Fitting a minibinder to a MarR-type domain

A surface that mixes greasy side chains with charges of both signs poses an awkward chemical problem. A binder has to cover the nonpolar parts without stranding the charges beside them, since a charged group pays dearly for losing its water. The site studied here, on an HTH MarR-type domain-containing protein from Actinomycetes, was such a surface, spread over helices, strands and loops.

The target sequence was: MTSSARGSRRAAMSPTTGRDRLPGRRPVESPGAGNAVMERLQEVGVLTRVVEQGLSGALGINATDLAAMEHLTTDGPLTAKDLADRLRVSTAASTHIVDRLEKAGHIVRRPHPTDRRKVMVEPVAESMDRLFGHLRPLLRGVEGLVEALAPRDRDVVEAFLAGVVQVYTDTADSFPQG

The starting design, a 75-residue minibinder, was: GYSLEEILEQGKYFIYAIYNDLGKGDEEAFDRIERKIKEFREILEEYTKKHIHPKVDFLLRLVDSFERMLKRRRQ

This is the structural model for those sequences.
């Protein structure tokens, strides 16, 4: 039993049933349910790293190069500076990543359509196909779970995950860049 | 017409949907891909008549790539 979210433990205490509540807001869910949610979120985080390690191996690229491909696949064309900001690395490091990915045939450079001093980096469709091919079972599996939820439950889950995304974003932004 | 933000959001779902259907590989999936390509191309081309944006240009190139991939898979 038990979970990552903890307070003082009263292991023998029964959860309330059929509860209405007094001032100070009755929690919507029991402490055990909150702990379970935190545990699953932590497990997803750990397993995400495992999946990324497998993808790196399957594509023959290192972890930083994979992260770059993921940003490019999600956001489309970016400058080397935009990519550096997303990866939270120096522009020089981003340029090295772009050089490796271009040499490997995973991205192309194109001039920006309205400012020829800018160069955009974009992913090659074949490389995107390979990435999606490896992720397809994961994406289909999660899609099936979402489809199994009633629409109202999907809204609740979406709102919760949006909050988690914001917490992670704020935490990542709190660290020195560099 | 669609705003840039709407186009980019639709683009993310479009890409996912195309690669998912390519993986299924049956004729119904290929028919869905063909319809999605036609519909999204029309939206992108309408936008490019009035505006220039590198991400929209990329989506058009990607639509072309998907059309070629579909043609190869159906051969």
């Amino acid at each position: 039993m038990t979970s990552s979210a903890r307070g003082s433990r009263r292991a023998a205490m029964s959860p309330t049933t059929g509860r209405d509540r007094l001032p100070g807001r009755r929690p919507v869910e029991s402490p055990g349910a909150g702990n379970a949610v935190m545990e699953r979120l932590q497990e997803v985080g750990v397993l995400t790293r495992v999946v990324e390690q497998g993808l790196s191996g399957a594509l023959g690229i290192n972890a930083t190069d994979l992260a770059a491909m993921e940003h490019l696949t999600t956001d489309g064309p970016l400058t080397a500076k935009d990519l550096a900001d997303r990866l939270r690395v120096s522009t020089a490091a981003s340029t090295h990543i772009v050089d490796r990915l271009e040499k490997a045939g995973h991205i192309v450079r194109r001039p920006h359509p309205t400012d020829r001093r800018k160069v955009m980096v974009e992913p090659v469709a074949e490389s995107m196909d390979r990435l999606f091919g490896h992720l397809r079972p994961l994406l289909r599996g999660v899609e099936g779970l979402v489809e199994a939820l009633a629409p109202r439950d999907r809204d609740v889950v979406e709102a919760f995950l949006a909050g988690v995304v914001q917490v992670y974003t704020d935490t990542a932004d709190s660290f020195p860049q560099g | 017409g669609y705003s840039l933000e709407e186009i980019l959001e639709q683009g993310k779902y479009f890409i996912y949907a195309i690669y998912n259907d390519l993986g299924k590989g049956d004729e119904e999936a290929f028919d869905r891909i063909e319809r999605k390509i036609k519909e999204f191309r029309e939206i992108l081309e309408e936008y490019t008549k009035k505006h220039i944006h590198p991400k929209v240009d990329f989506l058009l190139r990607l639509v072309d790539s998907f059309e070629r991939m579909l043609k190869r898979r159906r051969q």

All structures and binding outcomes described here were computed, not measured.

At the start, the binder's first helix laid Ile15 and Tyr19 against target Met128 and Phe132, while its Tyr16 and Asn20 reached target Glu143 and Arg140. Binder Ile52 and, in the third helix, Pro54, Lys55 and Phe58 covered the loops around target Pro113 and Pro77. Further along, binder Arg61 and Arg73 paired with target Glu122 and Asp129.

Taken as a pair, Leu22His/Lys55Ala appeared in the prediction to disfavor binding strongly. Binder Leu22 had only grazed target Asp129, but Lys55 had hydrogen-bonded to the backbone of target Asp75 and rested on Pro77. The mutant could not be placed reliably. Alanine cannot supply that side-chain bond, a plausible cost, though a polar histidine might also have disturbed the binder's own packing.

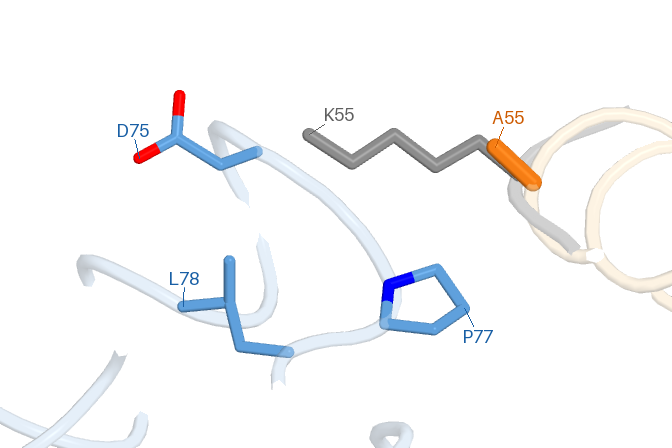
Lys55Ala overlaid on the earlier pose near target Asp75, Pro77 and Leu78, with the old side chain gray, the new one orange and target residues blue. Here and below, any dashes link polar atoms that lie close in one sampled model; only those that persist from model to model count as bonds in the text.

The binder was next altered by Leu62Tyr/Met69Leu, and its predicted grip loosened. Tyrosine lay against target Ala125 and Met128 as leucine had, so the larger ring found no new partner. The shorter Leu69 nearly lost touch with target Asp129, and a new hydrogen bond from binder Tyr19 to that residue's backbone apparently did not compensate.

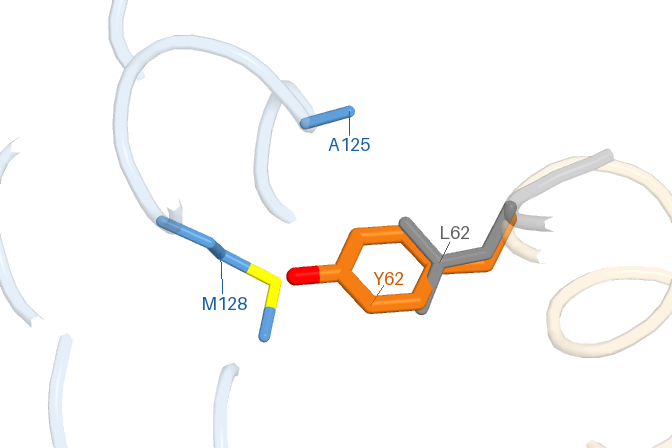
Leu62Tyr beside target Ala125 and Met128.

The binder with Lys24Glu/Asp57Glu was expected to bind more avidly than the starting design. Binder Lys24 had hovered near target Arg140, positive beside positive. Glutamate instead formed salt bridges with target Arg136 and Arg140, while the longer Glu57 settled against target Pro113. The charge reversal seemed the likelier cause, although it was not tested alone. Both substitutions were carried forward.

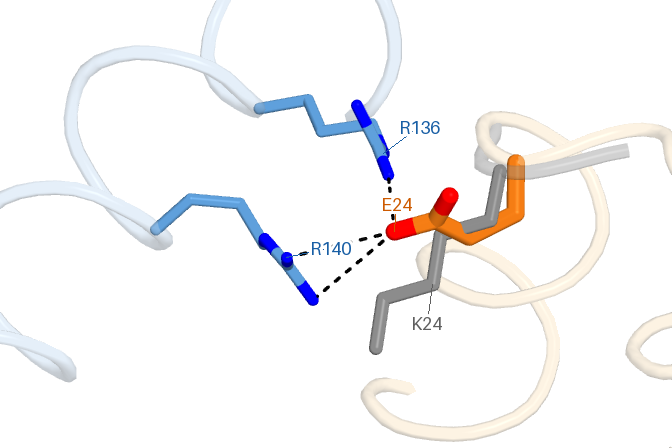
Lys24Glu beside target Arg136 and Arg140.

In the Asn20Tyr/Glu24Thr mutant, predicted recognition of the target was poorer than in the best design so far. Binder Tyr20 lay against target Arg140, and the backbone hydrogen bond at that position moved there from Arg136. Thr24 also hydrogen-bonded to Arg140, but the salt bridges were gone. A neutral hydroxyl was probably a weak replacement for a carboxylate on this positive patch.

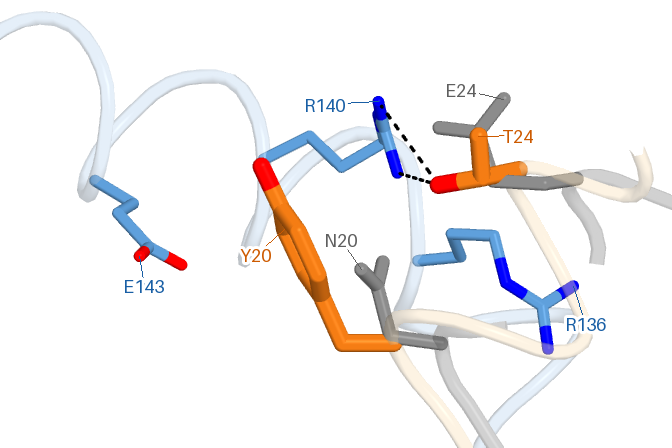
Asn20Tyr/Glu24Thr near target Arg136, Arg140 and Glu143.

Put simply, Asn20Thr/Glu57Phe made the modelled binder stick much less tightly, with no dependable pose. Binder Asn20 had bonded through its backbone to target Arg136, and Glu57 had touched target Pro113. Threonine branches close to the backbone and suits helices poorly, while phenylalanine put a large nonpolar ring where a charge had been. Either could have mattered.

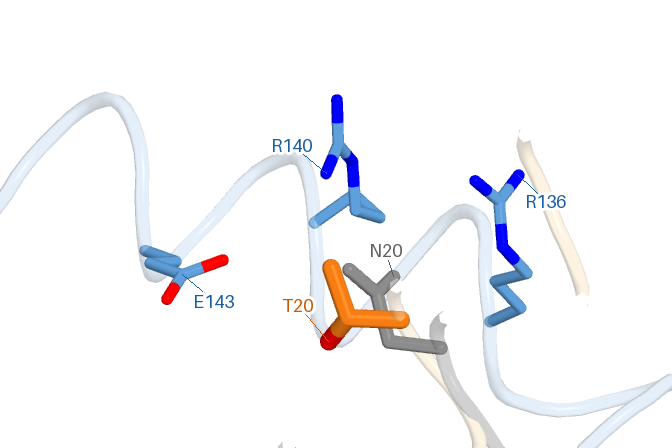
Asn20Thr overlaid on the earlier pose near target Arg136, Arg140 and Glu143.

Taken together, Lys12Arg/Tyr16Ala appeared to disfavor binding in the model. Arg12 leaned on target Thr74, which lysine had only brushed in the best design so far. Alanine, however, gave up the tyrosine's contact with target Leu139 and its hydrogen bond to Glu143, and found nothing lasting in return. That suggested position 16 needed enough length to reach the target helix.

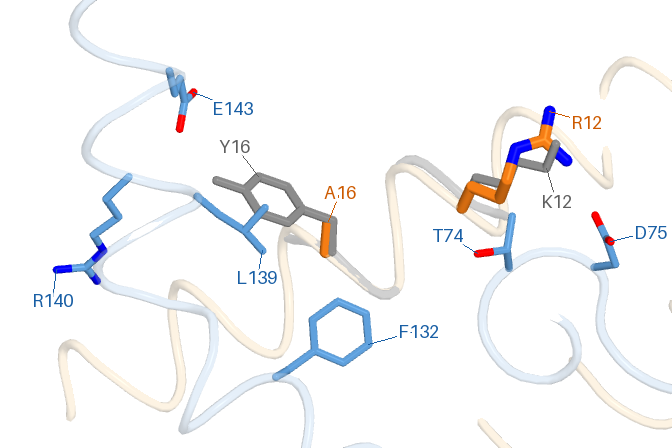
Lys12Arg/Tyr16Ala with target Thr74, Asp75, Phe132, Leu139, Arg140 and Glu143.

With Tyr16Glu/Pro54Gly, the binder's computed grip loosened sharply, and no credible complex emerged. Glutamate would have brought a negative charge toward target Glu143, where tyrosine had made a hydrogen bond. Glycine removed the ring that had nestled among target His112, Pro113 and Met120, and probably made the start of the third helix floppier.

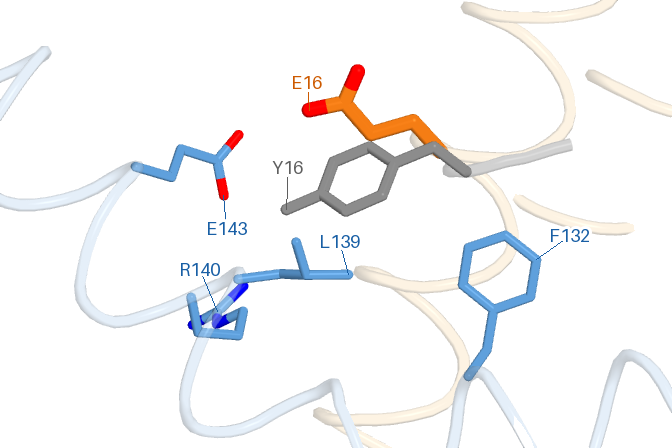
Tyr16Glu overlaid on the earlier pose near target Phe132, Leu139, Arg140 and Glu143.

The binder carrying Phe58Val/Ser65Tyr was predicted to bind far less avidly than the best design so far. Binder Phe58 had spanned target Pro77, Glu122 and Pro123, and prolines make good partners for an aromatic face. Valine was likely too short to do the same, while tyrosine may have crowded target Ala125, which Ser65 had just skimmed. Without a trustworthy pose, both ideas remained inferences.

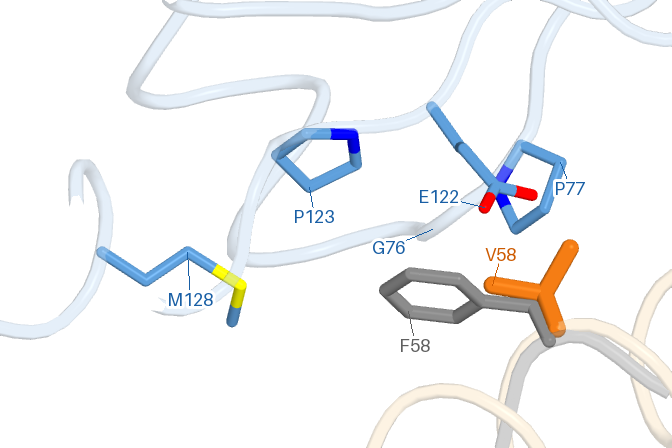
Phe58Val overlaid on the earlier pose among target Gly76, Pro77, Glu122, Pro123 and Met128.

In the Tyr16Arg/Tyr19Phe mutant, modelled recognition improved over the best design so far. Arginine traded the tyrosine's hydrogen bond and Leu139 contact for a salt bridge with target Glu143. Phe19 lost the hydroxyl bond to the backbone of target Ala125, but stayed against Met128, Asp129 and Phe132 and gained a backbone hydrogen bond with Arg136. Charge matching and a less polar ring may both have helped. The pair joined Glu24 and Glu57 in the design, although Glu57 no longer rested on target Pro113.

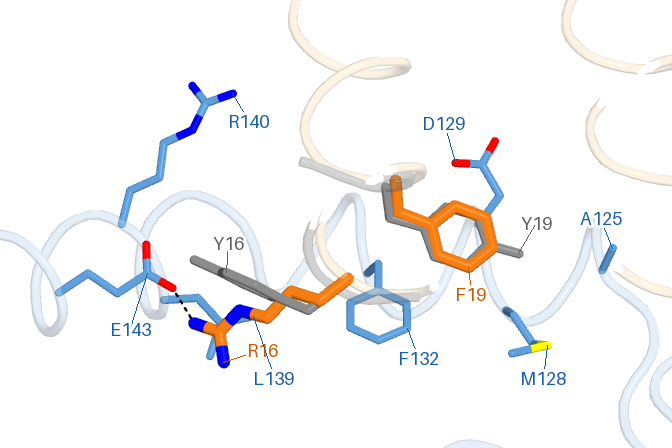
Tyr16Arg/Tyr19Phe along target Ala125, Met128, Asp129, Phe132, Leu139, Arg140 and Glu143.

Put plainly, Ile15Thr/Asn20Asp left the binder sticking far less tightly in the prediction, with its placement unresolved. Binder Ile15 had covered target Met128 and Phe132, a greasy spot ill suited to threonine's hydroxyl. Aspartate might have complemented target Arg140, the hydrogen-bond partner of Asn20, but target Glu143 was also nearby.

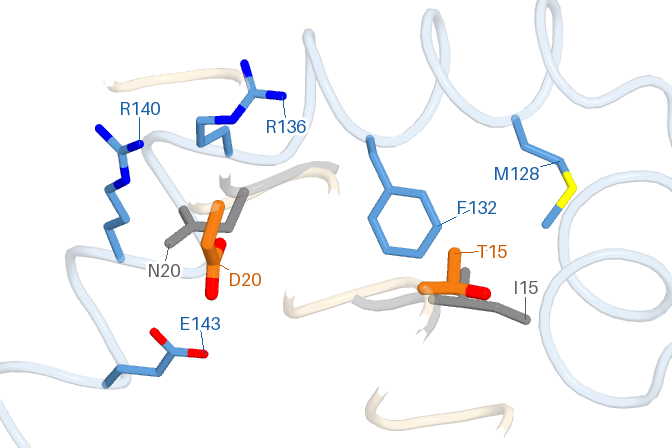
Ile15Thr/Asn20Asp overlaid on the earlier pose near target Met128, Phe132, Arg136, Arg140 and Glu143.

As a pair, Phe19Trp/Pro54Glu appeared to disfavor computed binding. Tryptophan kept target Phe132 and the backbone bond with Arg136 but lost Met128 and Asp129, so a bigger ring touched less of the patch. Glu54 hydrogen-bonded to target His112 and stayed on Pro113, yet let go of Met120. Binder Asn20 and Lys55 also slipped from target Arg140 and Pro77, suggesting a poorer overall seat.

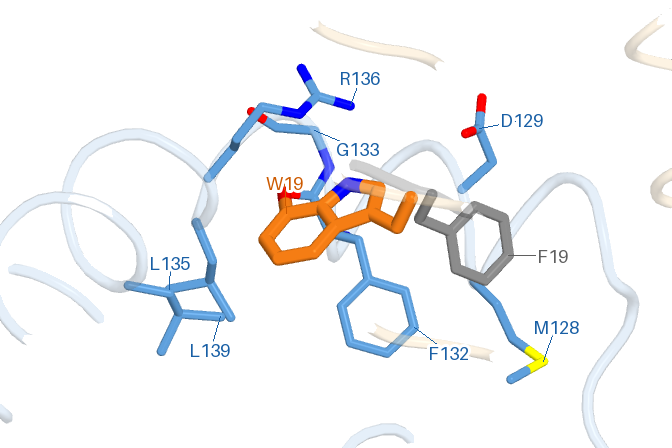
Phe19Trp near target Met128, Asp129, Phe132, Gly133, Leu135, Arg136 and Leu139.

The binder was then altered by Lys12Thr/Ile52Leu, and its predicted hold weakened greatly, leaving no reliable pose. Binder Lys12 had made only glancing contact with target Thr74, while Ile52 had sat on target Pro113 and Thr114. Leucine branches differently, and threonine could have unsettled the first helix, but the contacts did not explain so large a drop.

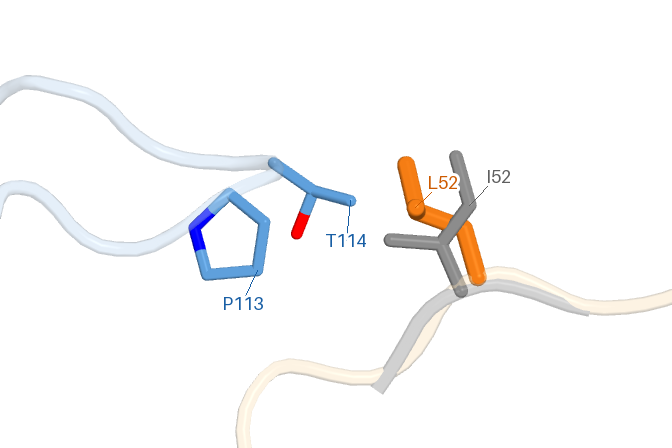
Ile52Leu overlaid on the earlier pose beside target Pro113 and Thr114.

The binder with Glu24Tyr/Pro54Gln was expected to bind less avidly than the best design so far. Tyr24 lay against target Arg140 but could not replace the salt bridge. Gln54 kept target His112 and Pro113 and, like glutamate before it, lost Met120, while binder Lys55 again left target Pro77. The repetition suggested that proline's compact ring helped seat this end of the helix.

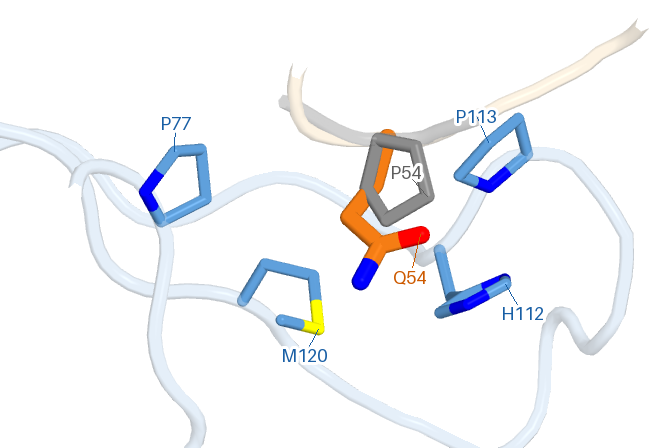
Pro54Gln among target Pro77, His112, Pro113 and Met120.

In the Arg16Trp/His53Leu mutant, predicted recognition was far poorer, and no convincing complex formed. Tryptophan had no charge with which to preserve the salt bridge to target Glu143. Binder His53 had scarcely met target Pro113, so any cost of leucine may have arisen within the binder's own loop.

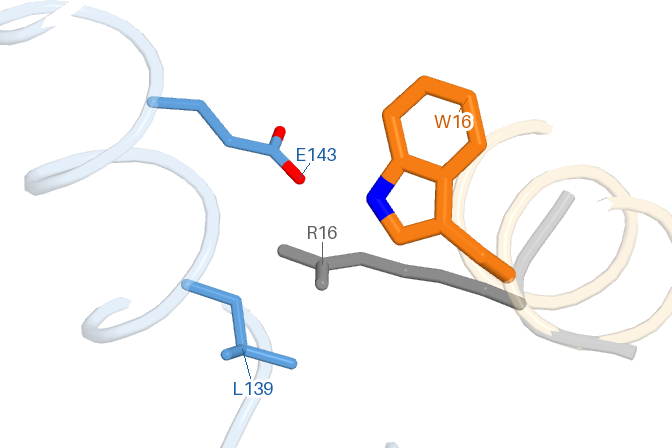
Arg16Trp overlaid on the earlier pose near target Leu139 and Glu143.

In short, His53Arg/Lys55His made the modelled binder cling much less tightly, with no settled pose. Histidine at 55 probably lacked the reach to bond with the backbone of target Asp75 while lying across Pro77. Arginine at 53 replaced a residue that had hardly engaged the target, and its share of the loss was unclear.

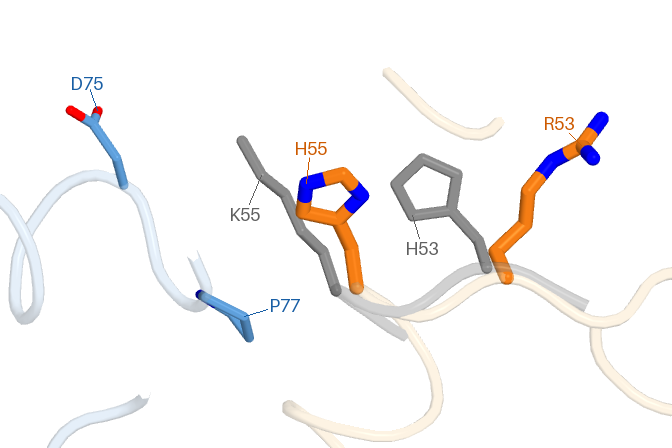
His53Arg/Lys55His overlaid on the earlier pose near target Asp75 and Pro77.

Taken together, His53Val/Arg61Tyr appeared strongly unfavorable for predicted binding, and the pose was again uncertain. Binder Arg61 had paired with target Glu122 despite lying against the like-charged Arg110. Tyrosine would have removed the repulsion along with the salt bridge. Since every mutant lacking binder His53 had fared badly, a structural role for that histidine was also plausible.

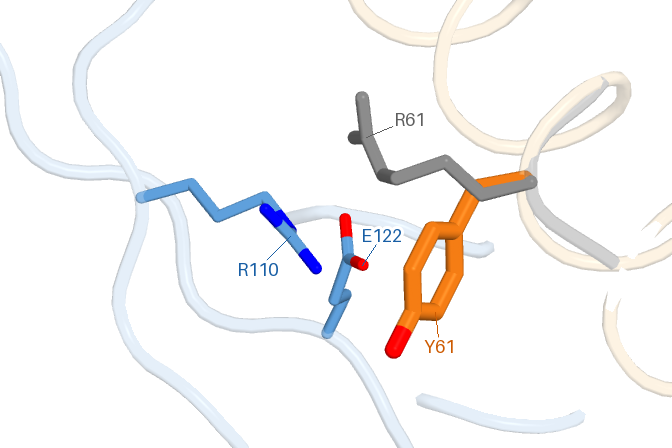
Arg61Tyr overlaid on the earlier pose beside target Arg110 and Glu122.

When the binder was altered by Gly23Asp/Lys55Arg, its computed grip stayed about as it was. Asp23 formed a salt bridge with target Arg136, which glycine had only skirted. Arg55 stayed on target Pro77 and exchanged the Asp75 bond for backbone bonds to Thr73, Thr74 and Gly76. Meanwhile, binder Asn20 lost target Arg140 and Phe58 lost Gly76, perhaps cancelling the gains. Neither substitution was kept.

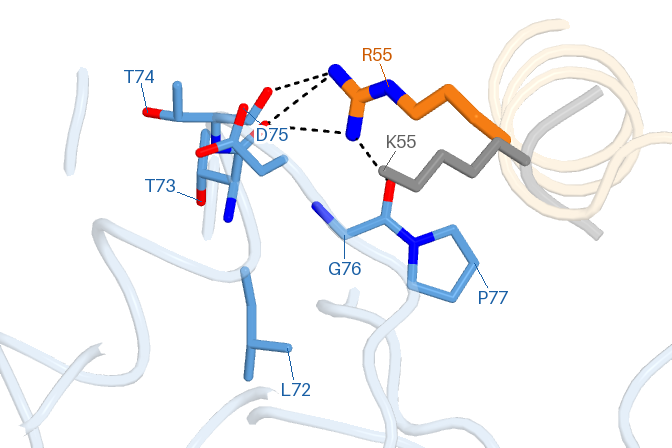
Lys55Arg beside the target stretch from Leu72 to Pro77.

The binder with Lys12Thr/Arg16Tyr was predicted to bind far less avidly than the best design so far, and could not be positioned reliably. Tyrosine gave up the salt bridge with target Glu143, but earlier designs had accommodated it. Suspicion therefore also fell on Thr12, present in another steep decline, although lysine's faint contact with target Thr74 offered no explanation.

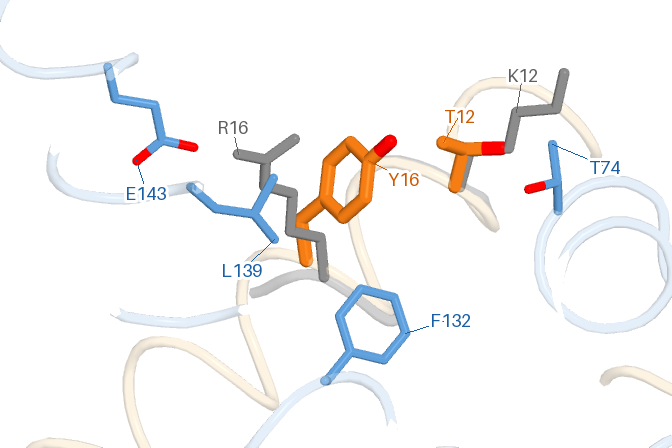
Lys12Thr/Arg16Tyr overlaid on the earlier pose near target Thr74, Phe132, Leu139 and Glu143.

The best design overall carried Tyr16Arg/Tyr19Phe/Lys24Glu/Asp57Glu. It was predicted to bind far better than the start, with a confidently modelled interface that also paired binder Arg72 with target Glu126.

Its sequence was: GYSLEEILEQGKYFIRAIFNDLGEGDEEAFDRIERKIKEFREILEEYTKKHIHPKVEFLLRLVDSFERMLKRRRQ

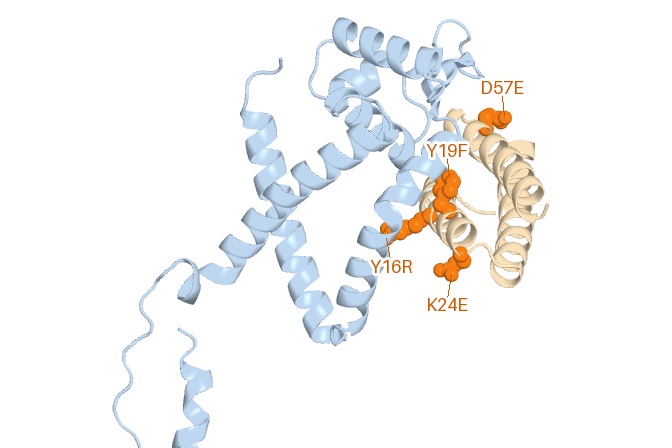
The final complex, with the target pale blue, the binder pale orange and side chains that differ from the start shown as orange spheres.

Because substitutions came in pairs, the lessons for single positions remained inferences. The predictions favored a nonpolar center, with binder Ile15, Phe19 and Leu62 over target Met128 and its neighbors. Around it they favored matched charges: binder Arg16 facing target Glu143, Glu24 facing Arg140, and arginines at 61, 72 and 73 facing Glu122, Glu126 and Asp129. Binder Asn20 supplied a neutral hydrogen bond to target Arg140. Against the target's loops, they favored Ile52, a compact Pro54, an aromatic Phe58 and a long, positive side chain at 55 that could reach the backbone.

The predictions argued against a short or acidic residue at binder position 16, losing the acid at 24, a polar residue at 15 and bulkier rings at 19 or 62. They also favored keeping His53 and avoiding threonine at 12, even though those positions hardly touched the target.